Interviewer: One serine, on a helix of this bacterial endonuclease domain-containing protein, has two loops of an antibody Fv gathered around it.

The target is: MSQENFDNLFYGASSVIRQFAKDIRTRMTPSEKILWSELRNKKLDGLKFRRQHPIEYYIADFYCHEKKLVIEIDGEIHLYQKQYDIGRTAELERFGIQVIRFKNEDVLFRVSSVLSQISDCCSRINIEV

The starting Fv is: VH: QVQLKESGPGLVAPSQSLSITCTVSGFSLSEYRVHWVRQPPGKGLEWLGVIWGSGSINYNSALMSRVSISKDNSKSQVFLKMKSLQTDDTAMYYCARITNVVGYGGPAEYYWGQGTSVTVSS VL: QAVVTQESALTTSPGETVTLTCRSSTGAVAGRADANWVQEKPDHLFTGLIGGTSNRIPGVPARFSGSLIGDKAALTITGAQTEDEAIYFCALWYYKTHVFGGGTKLTVL

Modelled complex:
């Protein structure tokens, strides 16, 4: 991978952040396992998704570079976590990255709607601009 | 406003082919998926297939040898074609825009066409 | 291929609460499919009620709610009205595949 392509994929994420992402890829929650089983190997619309993908100072649960799309699975909402999530979303959007969020229970119990919503979202993203 | 309207031949002879056009307004076919559904007289609904905004297609496996779905985004039209018609293909045929939204994505939406009647008879 | 089963007919009275169910032959609806509910009135008038198992479609009266009960999906009408007399279809969406139930005829007397 060229240096320019590497920088575009990771948005300048440090080696420390990239190593941390590699470490956490060895573990998956039940909802992450379910969603990854449907996203891996380009199963959803032929799109390549990556797990625990570093972007600058953040690690995305799932990321599709072709669509500039981050998918996050949220657990229980806490006050400080909500404010962190808002700031994180704003920073990702500055890179032209769209963020879509799902509750843990939606992935566990309504995965068909989760997949449909991701697929519909990807259809709306204009990759040539 | 979001609308879908089916247009078909009305009467078709057995062994012939069916072509139905769904003309949509109020949304882009590149952004929304469209389903095809039929209802035989006095019976329930049968899903025929879906065409996604991307152009990908999924069919009812029981009918996929006879059913073809396509679209023209620039004309805002979705097409249903079915070959080798028999009398039990007599039905109301519908196109529908369905969104299945969960989590933080907003409300689900359903928009149905009025349907078009197709009779298969000699 | 899944078979989706609904009650063939139910009778209720104005003001009563009635629950329609939707069962998949492949097992529990939760984690496998999403339930959608569609109302049919005379002259093939179809109205979407519930999508994504529990999400009420905009404009649908609040008396309609969708849920999971045990292994089944359910449509509950809290305080049925005479205009709710209709046929109600459950459709299970297995991502890329939609399967309709046979419909429940609801009579409101």
């Amino acid at each position: 991978m060229s240096q320019e392509n590497f920088d575009n994929l990771f948005y300048g994420a440090s080696s420390v952040i990239r190593q941390f992402a590699k470490d956490i890829r060895t573990r998956m929650t039940p909802s992450e396992k379910i969603l990854w089983s449907e996203l891996r190997n380009k199963k959803l619309d032929g799109l390549k998704f990556r797990r625990q993908h570093p972007i600058e100072y953040y690690i995305a649960d799932f990321y599709c570079h072709e669509k500039k799309l981050v998918i996050e699975i949220d657990g229980e909402i806490h006050l400080y976590q909500k404010q962190y999530d808002i700031g994180r979303t704003a920073e990702l959007e500055r890179f032209g990255i769209q963020v879509i969020r799902f509750k843990n229970e939606d992935v566990l119990f309504r995965v068909s709607s989760v997949l449909s919503q991701i697929s519909d979202c990807c259809s709306r993203i204009n990759i040539e601009v | 406003q979001v609308q879908l309207k089916e247009s078909g031949p009305g009467l078709v002879a057995p062994s012939q082919s069916l072509s139905i056009t769904c003309t949509v307004s109020g949304f882009s076919l590149s952004e929304y998926r469209v389903h095809w559904v039929r209802q035989p007289p006095g019976k329930g609904l049968e899903w025929l297939g879906v065409i996604w905004g991307s152009g990908s297609i999924n069919y009812n496996s029981a009918l996929m040898s006879r059913v073809s779905i396509s679209k023209d985004n620039s004309k805002s039209q979705v097409f249903l074609k079915m070959k080798s018609l028999q009398t039990d293909d007599t039905a109301m045929y519908y196109c529908a825009r369905i969104t299945n939204v969960v989590g933080y994505g907003g409300p689900a939406e359903y928009y149905w066409g009025q349907g078009t009647s197709v009779t298969v008879s000699s | 291929q899944a078979v989706v089963t609904q009650e063939s007919a139910l009778t209720t009275s104005p003001g009563e609460t009635v629950t329609l169910t939707c069962r998949s032959s492949t097992g529990a609806v939760a984690g496998r499919a999403d339930a959608n509910w569609v109302q049919e009135k005379p002259d093939h008038l179809f109205t979407g009620l519930i999508g994504g198992t529990s999400n009420r479609i905009p404009g649908v009266p609040a008396r309609f709610s969708g849920s999971l009960i045990g292994d089944k999906a359910a449509l509950t009408i809290t305080g049925a009205q005479t205009e709710d007399e209709a046929i109600y279809f459950c459709a299970l969406w297995y991502y890329k595949t939609h399967v309709f139930g046979g419909g429940t005829k609801l009579t409101v007397l």

Where does that serine fit in?

Designer: It is Ser112, met by VL CDR1 and CDR3, while VH CDR3 reaches toward Phe102 and Asp106. Antibody residues carry VH or VL here, and all others are the target's. Numbering is sequential along each chain. Structures and changes in binding are all predictions, with nothing measured.

Interviewer: The first step takes VH Val102 to Phe, VL Asp34 to Ala and VL Thr53 to Ser. The valine nestles among Phe102, Asp106, Arg110, Ser113 and Val114, the aspartate hydrogen-bonds to Ser113, and the threonine rests against Arg110.

Designer: That brings a large predicted loss, with no reliable placement of the antibody. The ring may crowd the valine's niche, and alanine has no side-chain hydrogen bond to offer.

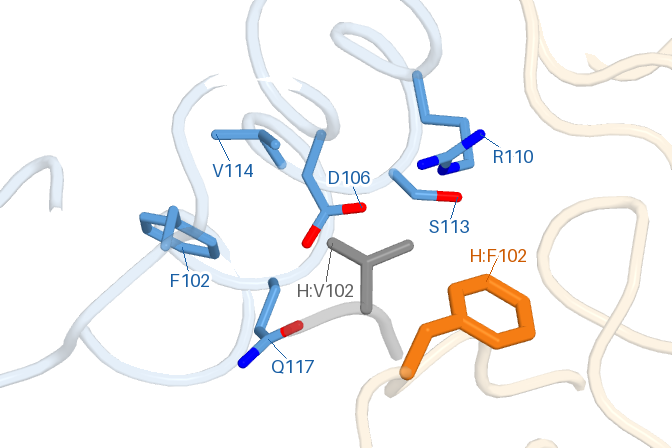
VH Val102 to Phe, overlaid on the earlier pose near Phe102, Asp106 and Val114, with the old side chain gray, the new orange and the target blue. Each close-up shows one of several predicted models, with close polar atoms joined by dashes; the description keeps to bonds found in a majority of the models.

Interviewer: What about VH Glu31 to Asp, VH Arg33 to Phe and VL Tyr94 to Asn? Respectively, they lie against Arg124, form a salt bridge with Asp120 and graze Ser112.

Designer: The predicted loss is large, and the binding position uncertain. Giving up the salt bridge is a plausible cause, though not an isolated one.

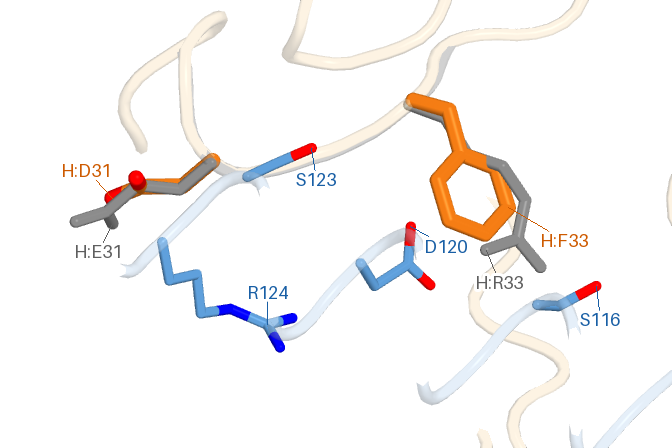
VH Glu31 to Asp and VH Arg33 to Phe, overlaid on the earlier pose near Asp120 and Arg124.

Interviewer: Suppose we take VH Val101 to Leu, where it skims Gln117, and VH Val102 to Ile, in its niche by Phe102?

Designer: A predicted loss, so the start remains the current lead. The leucine finds no lasting contact. The isoleucine keeps the niche but loses the backbone hydrogen bond to Gln117, and VH Tyr104 leaves Phe102. Extra bulk may shift the loop, outweighing new VL bonds around Arg110.

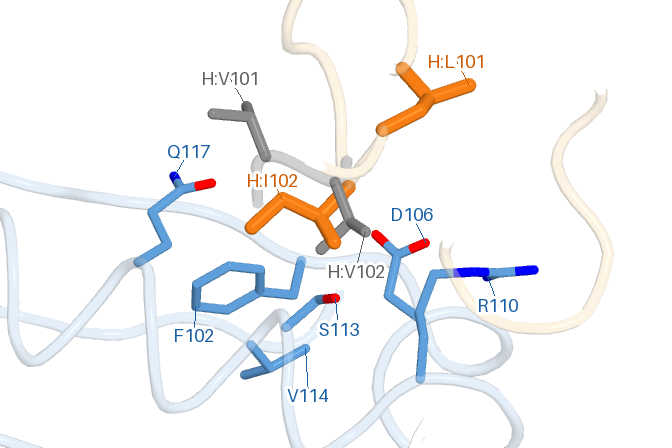
VH Val101 to Leu and VH Val102 to Ile, with Phe102, Val114 and Gln117.

Interviewer: Next come VL Ala33 to Leu and VL Lys96 to Val. The alanine brushes Phe109 and Ser112, and the lysine just reaches Lys43.

Designer: They give a large predicted loss and no trustworthy complex. Such light contacts explain little, though leucine may need more room than the loop has.

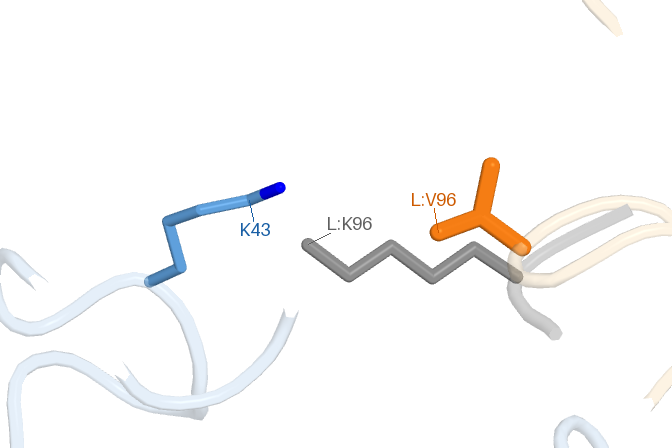
VL Lys96 to Val, overlaid on the earlier pose near Lys43.

Interviewer: And VH Val101 to Pro, by Gln117, with VL Trp93 to Asp? The tryptophan lies against Ser112, bonds to it through the backbone and hydrogen-bonds to Ser116.

Designer: A predicted gain, making this the current lead. The aspartate keeps the Ser112 contacts without the Ser116 bond, and the proline still skims Gln117. VH Val102 settles against Gln117, VL Asp34 bonds to the Val111 backbone and VL Gly52 to Arg110, while VH contacts with Ser119, Ser123 and Arg124 fall away. Proline may steady its loop, but the credit belongs to the pair.

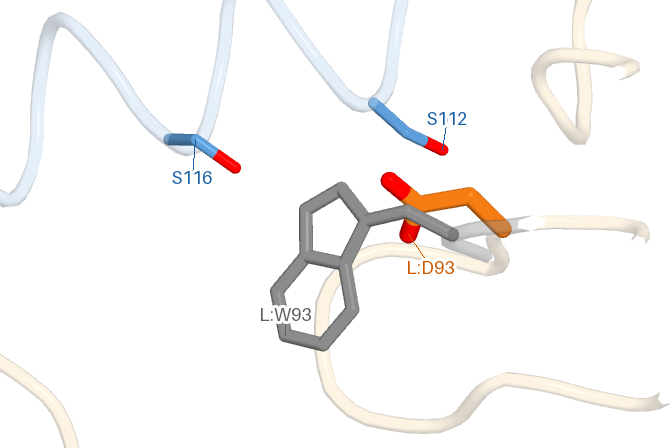
VL Trp93 to Asp, with Ser112 and Ser116.

Interviewer: From there, take VH Arg33 to Ala, VH Tyr104 to Phe and VL Asp34 to Asn. The arginine now bonds to Ser116, the tyrosine bonds to Asp74 and leans on Lys103, and the aspartate bonds along Val111 to Ser113.

Designer: Together they produce a large predicted loss, leaving the arrangement unresolved. Hydrogen bonding changes at separate sites at once, so I cannot single out a cause.

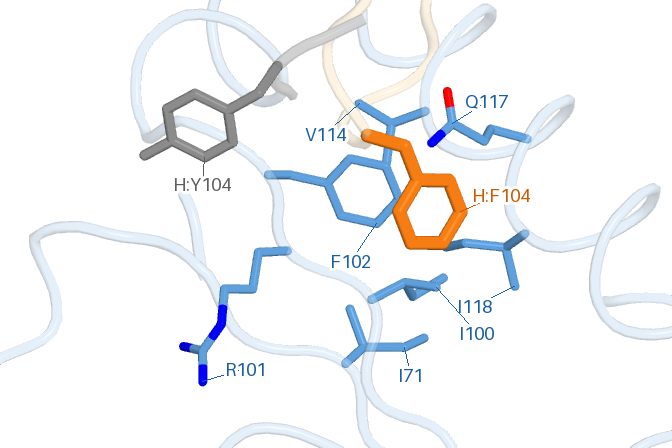
VH Tyr104 to Phe, overlaid on the earlier pose near Arg101, Phe102 and Gln117.

Interviewer: How about VL Gly52 to Val and VL Tyr95 to Leu? The glycine's backbone bonds to Arg110. The tyrosine spans Leu44, Ser112, Leu115 and Ser116, and hydrogen-bonds to Ser119.

Designer: The model gives a large predicted loss without settling on a pose. Leucine lacks the tyrosine's flat face and hydroxyl, and valine may crowd the glycine's position.

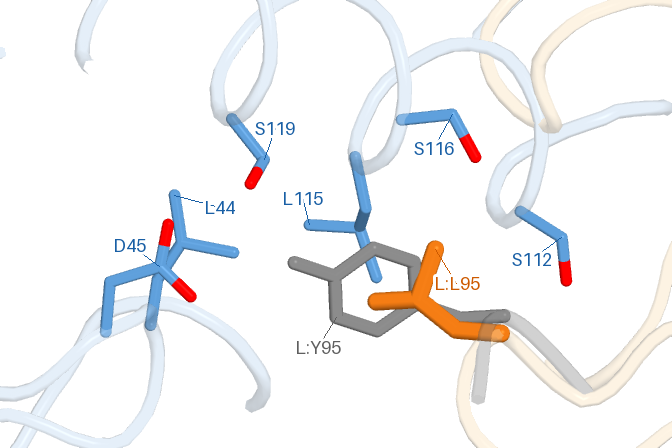
VL Tyr95 to Leu, overlaid on the earlier pose near Leu44, Leu115 and Ser119.

Interviewer: Now VH Gly103 to Ser and VH Tyr104 to Gly. The glycine's backbone bonds to Asp106, and the tyrosine meets Asp74 and Lys103.

Designer: Predicted binding is about unchanged, and the current lead stays. The serine keeps the backbone bond, adds a side-chain bond to Asp106 and touches Lys103. The new glycine makes no lasting contact, and VH Val102 lets go of Gln117. The serine may be offsetting those losses.

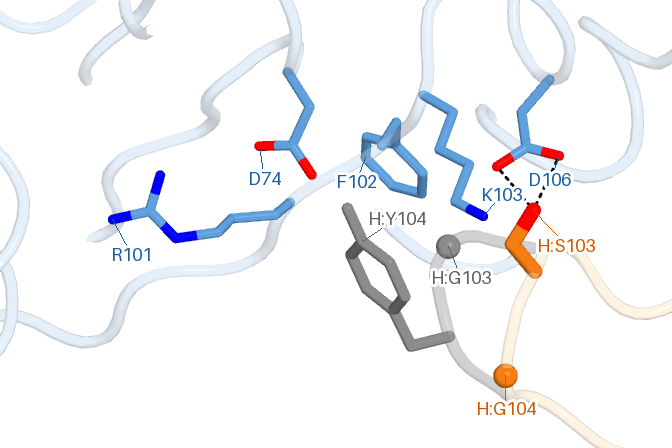
VH Gly103 to Ser and VH Tyr104 to Gly, with Asp74, Lys103 and Asp106.

Interviewer: Another step combines VL Gly31 to Gln, VL Ala33 to Val and VL Gly52 to Tyr. The first two lightly touch Val111 and its neighbours, and the third bonds to Arg110.

Designer: That is a large predicted loss, with no dependable fit. Each mutation enlarges a small residue near the target, which suggests crowding.

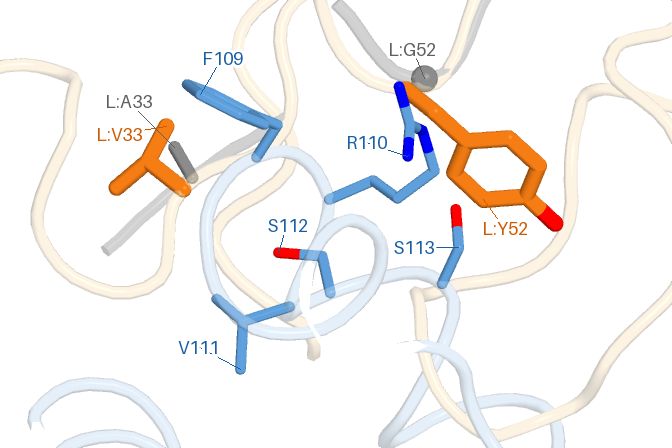
VL Gly52 to Tyr and VL Ala33 to Val, overlaid on the earlier pose near Phe109, Arg110 and Val111.

Interviewer: What of VL Gly31 to Thr, where it grazes Ile34, Leu108 and Val111, with VL Tyr95 to Ala, along the helix by Leu115?

Designer: A large predicted loss follows, and the placement is unclear. Alanine probably leaves bare the surface the ring covers, though the threonine may contribute.

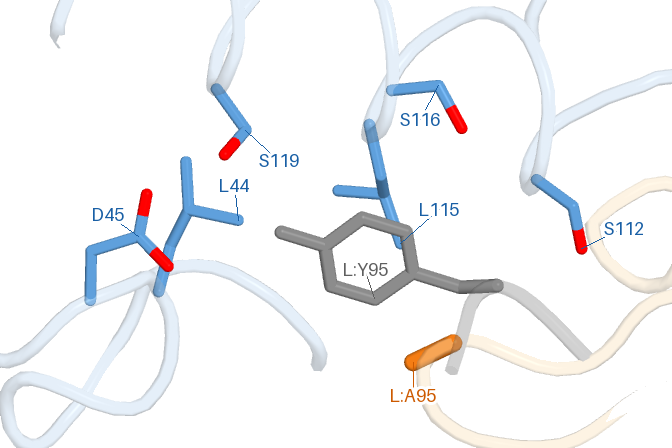
VL Tyr95 to Ala, overlaid on the earlier pose near Leu115, Ser116 and Ser119.

Interviewer: Consider VL Arg32 to Val and VL Asp34 to Val. The arginine only brushes Val111 and Ser112, while the aspartate hydrogen-bonds there and to Ser113.

Designer: The pair gives a large predicted loss and no convincing complex. Valine at VL 34 would likely leave those polar groups without a partner.

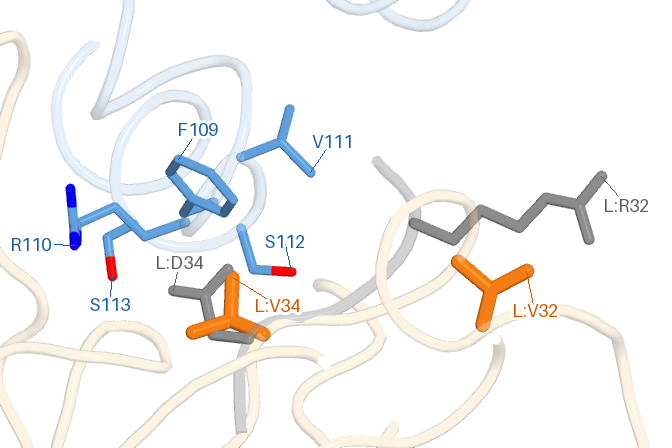
VL Asp34 to Val and VL Arg32 to Val, overlaid on the earlier pose near Val111, Ser112 and Ser113.

Interviewer: Then VH Val102 to Ala, VL Ala33 to Phe and VL Asp34 to Lys? That covers the niche by Phe102, a light touch on Phe109 and the bonds around Ser113.

Designer: Here the predicted loss is large, with the docking in doubt. Alanine may underfill the niche, phenylalanine may crowd its loop, and lysine puts a long, positive side chain near Arg110.

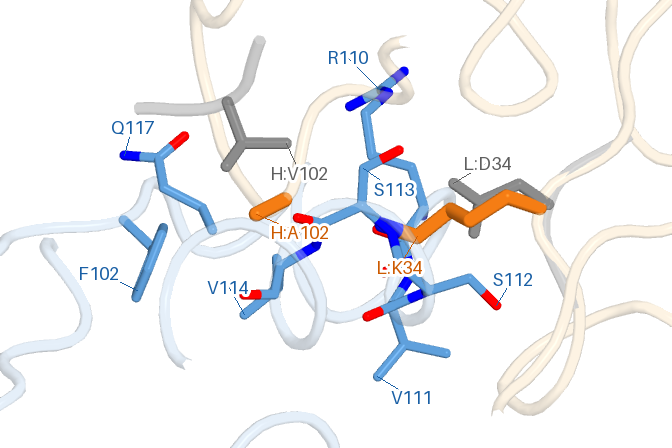
VH Val102 to Ala and VL Asp34 to Lys, overlaid on the earlier pose near Phe102, Arg110 and Ser113.

Interviewer: Take VH Ser54 to Tyr, VL Gly31 to Met and VL Tyr95 to Asn. The serine skims Ser123, the glycine skims Leu108, and the tyrosine stretches from Leu44 to Ser119.

Designer: No clear pose emerges from what is a large predicted loss. Asparagine can hydrogen-bond but probably cannot replace the ring's coverage, and the other mutations add bulk.

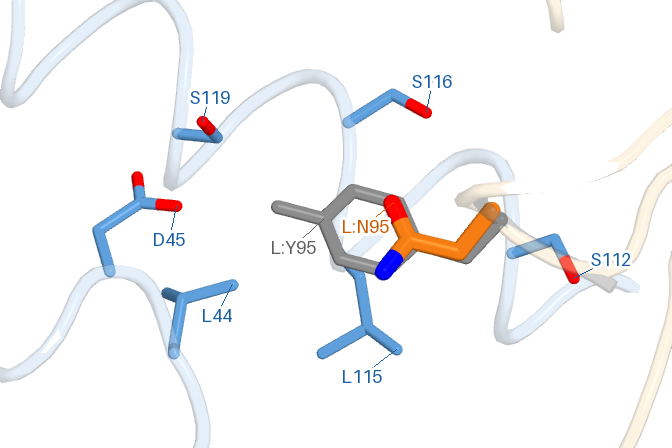
VL Tyr95 to Asn, overlaid on the earlier pose near Leu44, Leu115 and Ser119.

Interviewer: What about VH Gly103 to Ser, VH Ala108 to Ser and VL Asp34 to Ser? The glycine bonds to Asp106, the alanine has no regular target contact, and the aspartate lies against Arg110 and bonds along Val111 to Ser113.

Designer: This is a predicted gain, and all three carry into the current lead. VH Ser103 bonds to Asp106 and the Lys103 backbone, now with VH Tyr104 retained. VL Ser34 bonds to Ser112 and Ser113, and VH Ser108 stays off the target. Contacts with Ser119 and Arg124 return, while some with Arg110 and Gln117 go. Small hydroxyl side chains seem to suit these close polar sites, though no mutation is tested alone.

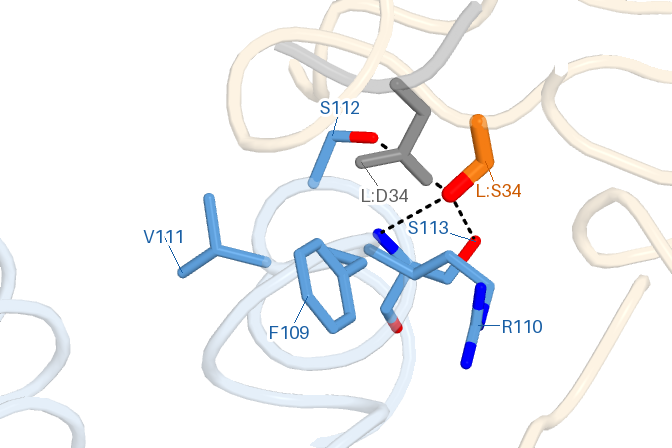
VL Asp34 to Ser, with Arg110, Ser112 and Ser113.

Interviewer: On that design, take VH Pro101 to Gly, VL Ser34 to Gln and VL Tyr95 to Trp. The proline grazes Gln117, the serine bonds to Ser112 and Ser113, and the tyrosine lines the helix and bonds to Ser119.

Designer: The result is a large predicted loss with no credible placement. Glycine may loosen the loop, glutamine may be too long, and tryptophan lacks the hydroxyl.

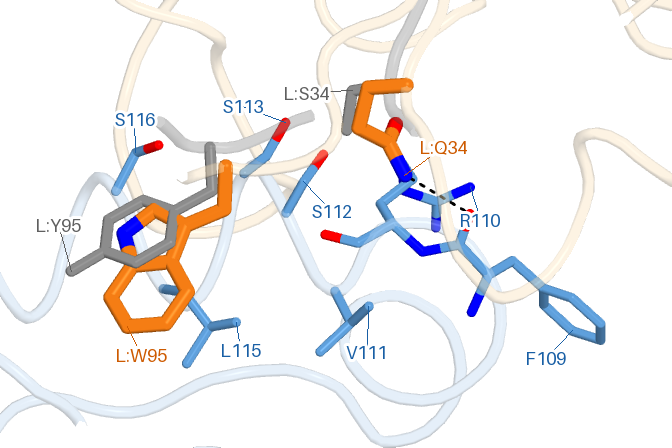
VL Tyr95 to Trp and VL Ser34 to Gln, overlaid on the earlier pose near Ser112, Ser113 and Leu115.

Interviewer: And VH Gly105 to Asp, VL Val29 to Tyr and VL Tyr94 to Trp? The glycine brushes Gln117, the valine is off the target, and the tyrosine grazes Ser112.

Designer: They bring a large predicted loss. The aspartate and new tyrosine find no lasting partner, and the tryptophan still only grazes Ser112. VH Ser103 turns to Gln117, losing Lys103 and its backbone bond to Asp106, so the aspartate may be rearranging that loop.

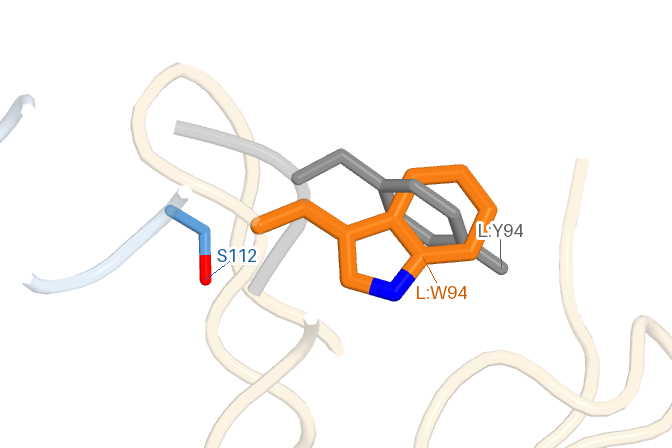
VL Tyr94 to Trp, with Ser112.

Interviewer: Which design comes out best?

Designer: The one with VH Pro101, VH Ser103, VH Ser108, VL Ser34 and VL Asp93. It shows a large predicted gain over the start, with a confidently modelled interface.

Its sequence is: VH: QVQLKESGPGLVAPSQSLSITCTVSGFSLSEYRVHWVRQPPGKGLEWLGVIWGSGSINYNSALMSRVSISKDNSKSQVFLKMKSLQTDDTAMYYCARITNPVSYGGPSEYYWGQGTSVTVSS VL: QAVVTQESALTTSPGETVTLTCRSSTGAVAGRASANWVQEKPDHLFTGLIGGTSNRIPGVPARFSGSLIGDKAALTITGAQTEDEAIYFCALDYYKTHVFGGGTKLTVL

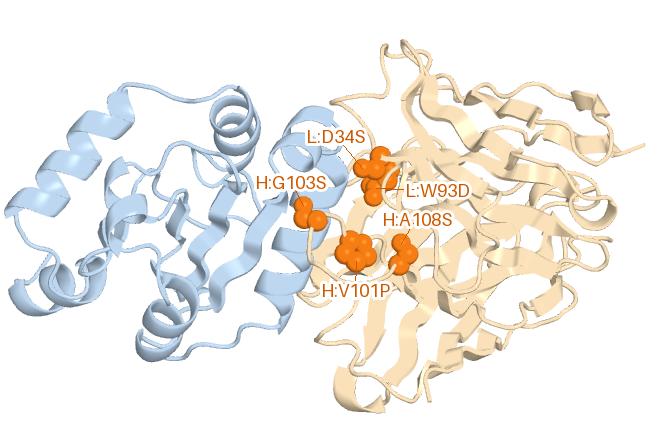
The final complex, with the target pale blue, the binder pale orange and side chains that differ from the start as orange spheres.

Interviewer: So what does this target want from a binder?

Designer: The predictions favor small hydrogen-bonding side chains at close range: serine at VL 34 for Ser112 and Ser113, and at VH 103 for Lys103 and Asp106. They favor valine at VH 102 against Phe102, tyrosine at VL 95 along Leu115 to Ser119, and arginine at VH 33 opposite Asp120. VH Trp52 covers Ser116 and Ser119, and proline at VH 101 with aspartate at VL 93 suits the fit. VH Tyr104 meets Asp74 but seems dispensable when serine sits beside it.

Since mutations come in groups, the warnings are inferences. Avoid enlarging VL Gly31, VL Ala33 or VL Gly52, resizing VH Val102, replacing VL Tyr95, or putting a long or nonpolar side chain at VL 34.